# Reading an antibody interface on a Vibrio PTS subunit

The surface this antibody Fv covers is mostly β-strand, with exposed aliphatic and aromatic side chains among polar and charged ones. It belongs to PTS sugar transporter subunit IIA from Vibrio.

Target sequence: MMGEYQTKQGVLVEIFQGQVRIAMGGLVVTDKVENIHAITINALDGSSSFYLAVDDSNALLFVEDLAELEAVAQVLGIEVEKG

Starting antibody: VH: QVQLLESGAELARPGASVKLSCKASGYTFTSYFIQWVRQRPGQGLEWIGAILPLRSFTRYSQKFKGKATLTADTSSSTASMQLSSLASEDSAVYYCARSDQPALYWGQGTSVTVSS VL: DIQMTQSPSSLSASLGGKVTITCKANQDVSNYLAWYQHKPGKGPRLLIYYASKLMSGISSRFSGSGSGRDYSFSISNLEPEDAATYYCLQDLLFLGTFGGGTKLEIK

In silico complex, binder last:
């Protein structure tokens, strides 16, 4: 299975046969799709922030809004985890 | 009411290890980072690390990599920090805090004393 | 790790006066910058978050500003209870760094 998505801010997410590549500026992170998590984290002012969490690199990669996070999650075939 | 209850004071010898706990209540434990901070006598605040219990994602200050190990037990809503190879400079008060970006709810602190 | 340089390390000021404390990061921290008050025998108290937002219940005499790498914190109309040590904290992507602290004395 192959898929890709590019966010409005230029984060490129690609999947091929369960391997995921995320490119963000000069940073490239790879992992198995089962090690990628779409998470929301609540902030003090009642707002939320959105991240792709990557297990093996121990990385949190910022995503601009929920719609973009949901789009990435759909391409990856994963659920958005609510905080 | 959000509460963080830290374990009791520790007295240890150099080279030993201790495990500090931070029991959370009043909120969804898995959904917030728990941060750990220390203050040595006469010194400023030092940020140690953080853990998001949902997936056990960790962040460590470079200074504390190898010294501190953060874990979380979702069944007991308890975050823990193990401090290894204790030395006198590890004598401090250690705090856990829930991060609402930034840390807002703090435990009462755990005193660790390392003496020969 | 992001380094935070807080200035000055100590400060003495008169009642009713105004003081300003700065923190400079070695990288852009995107306003994930907070200011804490810390008094002996008490836990840290959050005053300002997201660079400029005042915590509920905190006096408007406290203010924060800045962006990118450069942040400032001010206390106006100084009162005796403002004697404390103040810290900035950056926590971009939940990896935190405290500034070195500023000890404020009221004379």

Numbering runs sequentially along each chain, and antibody residues are marked heavy or light. Every structure and binding verdict here is a computed prediction, not a measurement. Each variant is built on the best design so far, called the parent, and compared with it.

## Variant 1

Problem: What is your verdict on heavy F57Y + heavy S99D: a help, a hindrance, or neither?

Solution: A large predicted help, so this becomes the parent. In CDR-H2, heavy F57 lies against target H37, A53, V54 and D55. Tyrosine keeps the A53 contact and hydrogen-bonds to D55, whose carboxylate suits a hydroxyl donor. Heavy D99 only grazes target N42, where serine had no steady partner. Elsewhere, heavy S31 gains a backbone bond with target N42 and heavy L52 meets target I41, while light L93 leaves target Y51. Either edit could drive the gain.

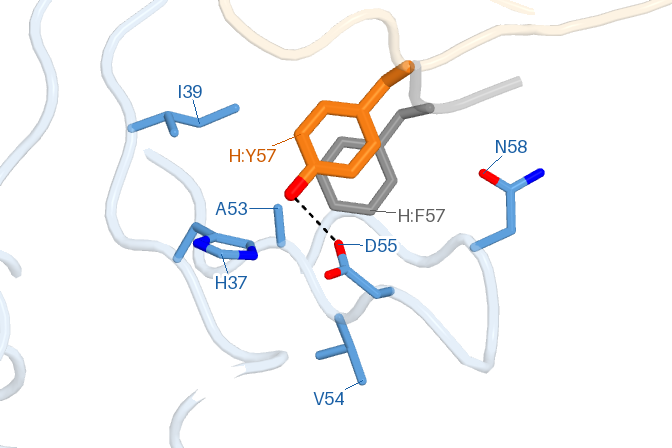
Heavy F57Y near target H37, A53 and D55, with the old side chain gray, the new one orange and target residues blue. Here and below, any dashes link polar atoms that lie close in one sampled model; the text counts only contacts that most of the models share.

## Variant 2

Problem: Is heavy Y32F + heavy Y57F a poorer binder than the parent?

Solution: Yes, it is predicted to be far poorer. Both edits remove a hydroxyl. Heavy F32 still touches target N42, but heavy F57 loses the hydrogen bond to target D55, and heavy S31 lets go of N42. This suggests the D55 bond matters, without isolating it.

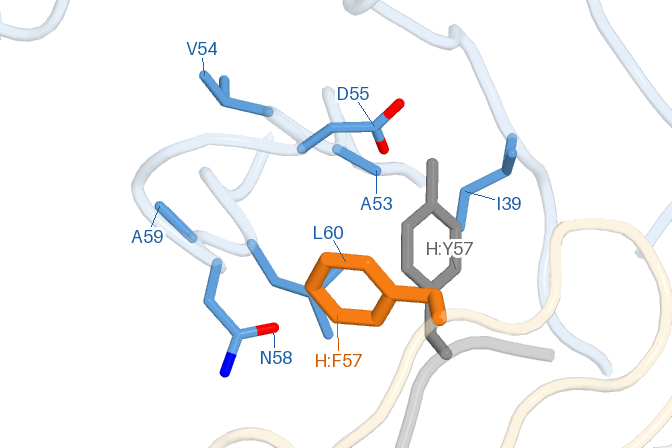
Heavy Y57F beside target A53, D55 and N58.

## Variant 3

Problem: Can we order heavy T30K + heavy L52M without worrying about binding?

Solution: No, predicted binding drops sharply. In the parent, heavy T30 brushes target G83 and heavy L52 rests on target I41. Flexible methionine may fit there less well than branched leucine, but the variant cannot be placed reliably enough to tell.

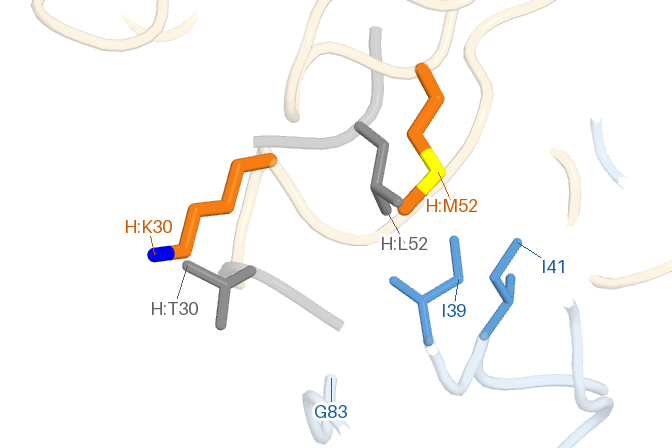
Heavy T30K + heavy L52M with target I39, I41 and G83.

## Variant 4

Problem: Suppose we introduce heavy Y32F + heavy Q101H. What happens to binding?

Solution: Computed binding decreases greatly. Heavy Y32 contacts target N42, while heavy Q101, in CDR-H3, touches target A43 and hydrogen-bonds to target S49 and the N42 backbone. A rigid histidine ring may not bridge those partners as the amide does, though the new pose is uncertain.

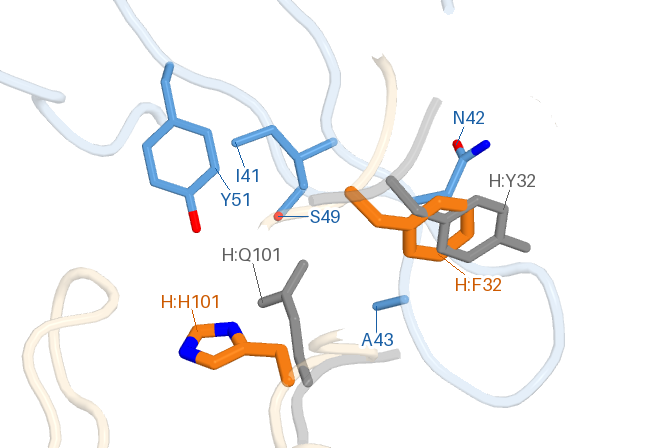
Heavy Y32F + heavy Q101H around target N42, A43 and S49.

## Variant 5

Problem: Does heavy T30V + heavy D100E bind less well than the parent?

Solution: Yes, it is modelled to bind much less well. Heavy T30 only skims target G83, whereas heavy D100 sits against target L44, their backbones hydrogen-bonded. Longer glutamate might disturb that pairing despite keeping the charge, but no dependable structure shows the cause.

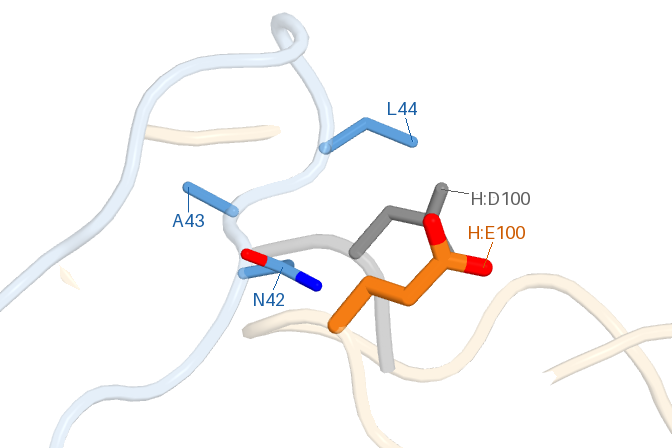
Heavy D100E beside target N42, A43 and L44.

## Variant 6

Problem: Could heavy A103P + light F94L weaken the interaction?

Solution: Unlikely; it is predicted to strengthen it, and both edits carry forward. In CDR-L3, light F94 spans target I41, Y51 and L60, while leucine keeps only Y51. Heavy 103 has no steady target contact before or after, so proline may act by stiffening CDR-H3. Heavy F33 gains target Y51 and light Y49 bonds to target D45, though heavy Q101 loses its bond to target N42. These mixed changes do not clearly explain the gain.

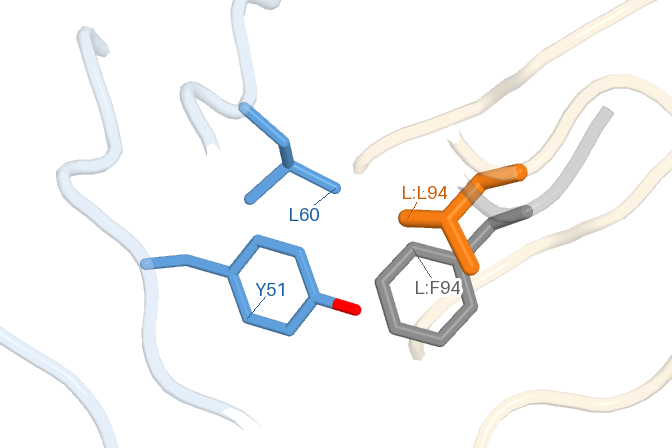
Light F94L near target Y51 and L60, with the old binder laid onto the new pose.

## Variant 7

Problem: Is light Y49G + light L94M a help, a hindrance, or neither?

Solution: A large predicted hindrance. Light Y49, a framework residue, covers target L44 and hydrogen-bonds to target D45; glycine does neither. Methionine at light 94 scarcely reaches target Y51, which leucine contacted, and heavy F33 loses target I41. A new salt bridge from light K53 to target D45 apparently cannot offset these losses.

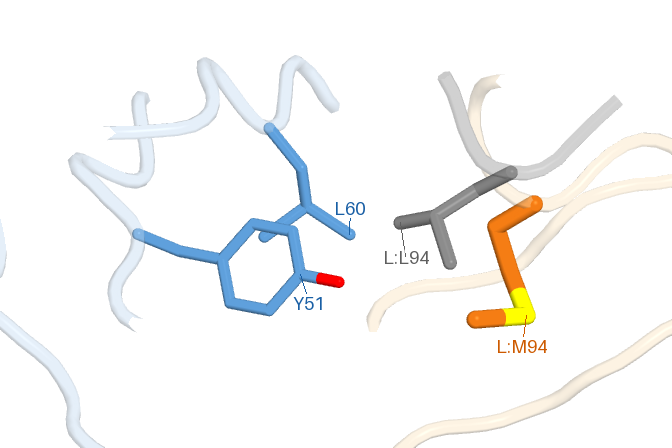
Light L94M beside target Y51 and L60.

## Variant 8

Problem: Does heavy Y32A + heavy Y57R make a poorer binder?

Solution: Yes, a much poorer one is predicted, with no trustworthy pose. Heavy Y32 had leaned on target N42, and heavy Y57 on target A53 and L60 while bonding to D55. Arginine could in principle pair with aspartate, but losing both rings plausibly costs more.

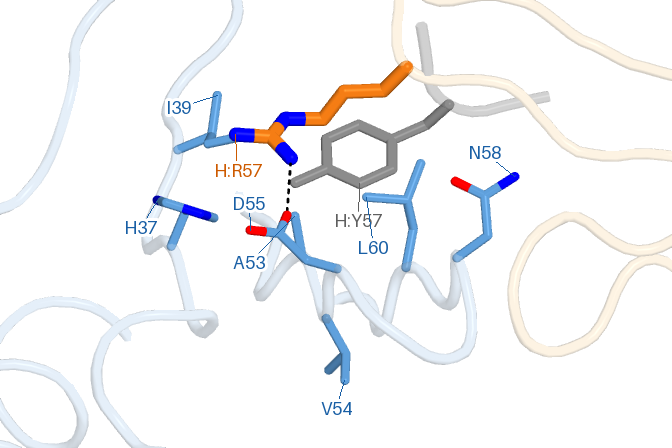
Heavy Y57R among target A53, D55 and L60.

## Variant 9

Problem: Can we order heavy Q101N + heavy P103Y without risking binding?

Solution: No, binding is expected to fall steeply. Heavy Q101 hydrogen-bonds to target S49 and Y51 in this parent, and asparagine may be too short to reach them. Tyrosine replaces a proline with no steady target contact and might reshape the loop. With the complex unresolved, both ideas remain guesses.

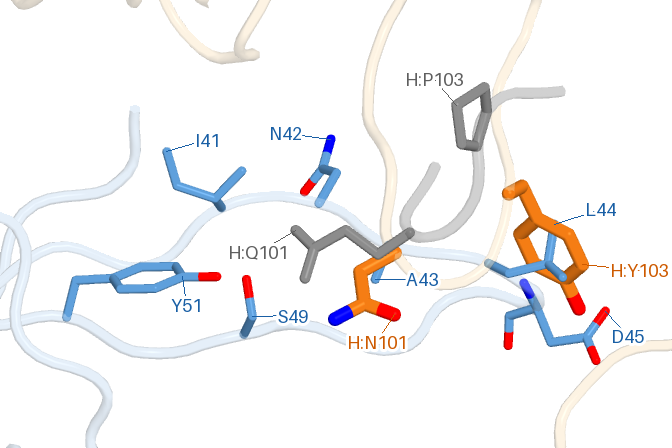
Heavy Q101N + heavy P103Y near target A43, S49 and Y51, with the variant laid onto the parent's pose.

## Variant 10

Problem: What happens to binding with heavy T58V + heavy Q101W?

Solution: Predicted binding decreases steeply. Valine lacks the hydroxyl that heavy T58 offers target N58, and tryptophan puts a bulky ring where an amide bonded to target S49 and Y51. Lost bonds or crowding could be responsible, but the new contacts are unknown.

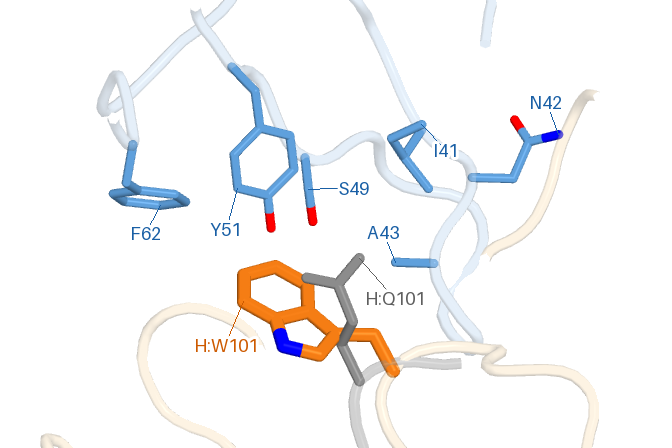
Heavy Q101W near target N42, S49 and Y51.

## Variant 11

Problem: Does heavy R59D + light L94I bind less well than the parent?

Solution: Yes, less well by prediction. Heavy R59 donates a hydrogen bond to the target L60 backbone; aspartate cannot, and loses contact. Isoleucine at light 94 keeps target Y51 and adds L60, so losing arginine seems the likelier cause.

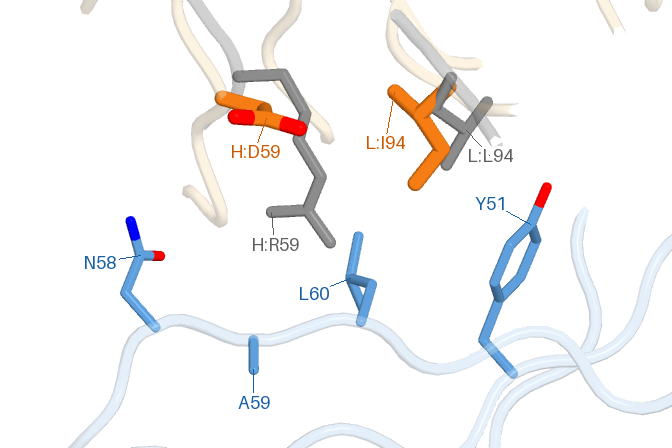
Heavy R59D + light L94I with target Y51, N58 and L60.

## Variant 12

Problem: Could heavy D100N + light Y49D weaken the interaction?

Solution: Yes, severe weakening is predicted. Both original residues touch target L44. Aspartate at light 49 removes an aromatic face and may repel target D45, the tyrosine's hydrogen-bond partner, although the modelled arrangement is too doubtful to confirm this.

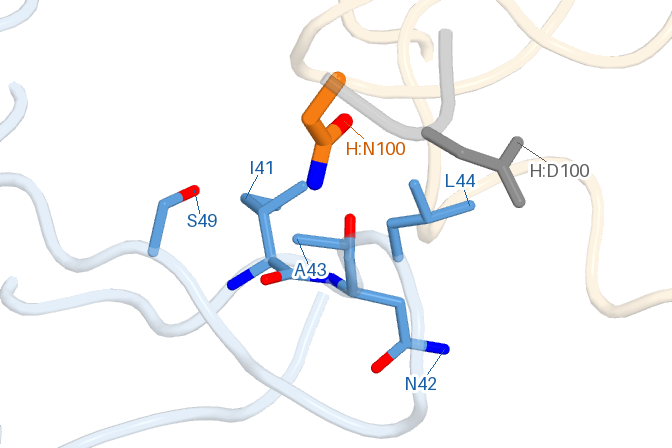
Heavy D100N near target A43 and L44, with the variant laid onto the parent's pose.

## Variant 13

Problem: How would you judge heavy F33Y + heavy S56Y: help, hindrance, or neither?

Solution: A large computed hindrance. Heavy F33 nestles among target I41, Y51 and L60, a largely nonpolar patch where a hydroxyl may be costly to bury. Heavy S56 hardly meets target N58, and tyrosine might crowd that loop. No reliable pose separates these possibilities.

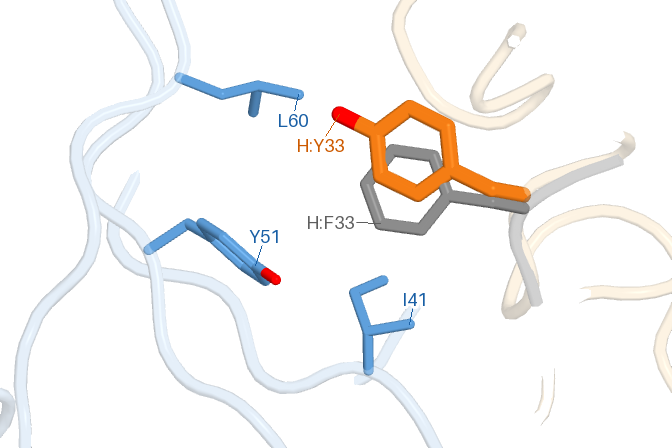
Heavy F33Y among target I41, Y51 and L60, with the variant laid onto the parent's pose.

## Variant 14

Problem: Is heavy S56G + light L94F a poorer binder than the parent?

Solution: No, it is predicted to be better, and it becomes the parent. Restored light F94 reaches target I41 and L60 as well as Y51. Glycine gives up serine's faint touch on target N58 but may ease the CDR-H2 turn. Heavy Y57 settles against target D55 and heavy Q101 regains the target N42 backbone, while heavy T58 and light Y49 each lose a hydrogen bond and heavy F33 leaves target Y51. Since swaps in both directions at light 94 accompany gains, phenylalanine cannot simply take the credit.

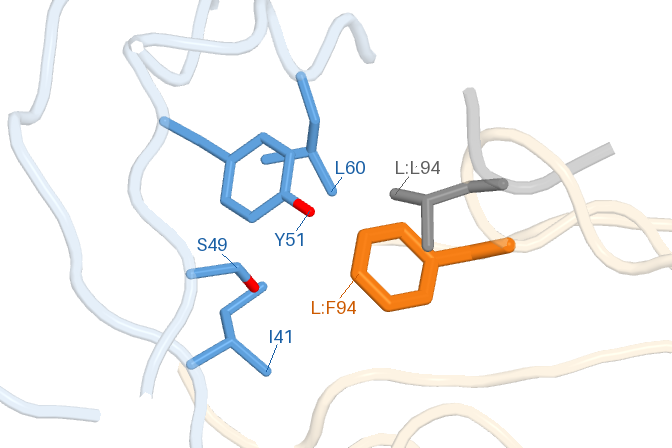
Light L94F against target I41, Y51 and L60.

## Variant 15

Problem: Can we order heavy Y32D + heavy R59S without fear of losing binding?

Solution: No, a large drop is predicted. The edits remove the ring beside target N42 and the arginine now bonded to the target N58 backbone. Either loss could matter, and the variant's placement is too uncertain to say more.

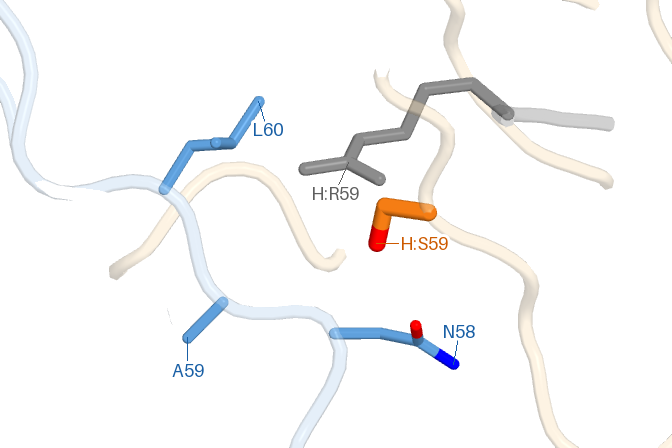
Heavy R59S beside target N58, A59 and L60.

## What the target wants

Variant 14 is the best design, with far better predicted binding than the start. It carries heavy S56G + heavy F57Y + heavy S99D + heavy A103P.

Final sequence: VH: QVQLLESGAELARPGASVKLSCKASGYTFTSYFIQWVRQRPGQGLEWIGAILPLRGYTRYSQKFKGKATLTADTSSSTASMQLSSLASEDSAVYYCARDDQPPLYWGQGTSVTVSS VL: DIQMTQSPSSLSASLGGKVTITCKANQDVSNYLAWYQHKPGKGPRLLIYYASKLMSGISSRFSGSGSGRDYSFSISNLEPEDAATYYCLQDLLFLGTFGGGTKLEIK

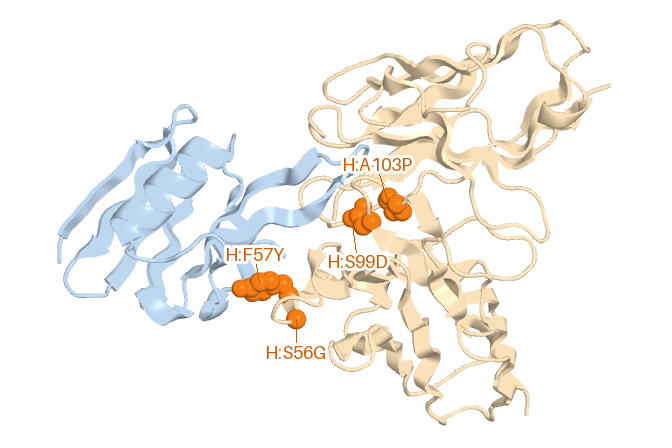
The final complex, with the target pale blue, the binder pale orange and side chains that differ from the start as orange spheres.

The predictions favor nonpolar cover for target I41, Y51 and L60, shared among heavy F33, heavy L52 and phenylalanine or leucine at light 94. They also favor tyrosine at heavy 32 against target N42, and at light 49 against target L44.

Around these contacts, they favor well-placed polar groups: heavy Y57 for target D55, heavy Q101 for target S49 and N42, and heavy R59 for the backbone near target N58. Heavy S31 and D100 add backbone pairing with target N42 and L44. Heavy R55 forms a salt bridge with target E81, though no variant tests it. Heavy G56, D99 and P103 may help by shaping loops.

Because every edit comes paired, cautions about single positions are inferences. Still, the predictions argue against stripping the interface tyrosines, adding a hydroxyl to heavy F33, resizing heavy Q101 or shortening heavy R59.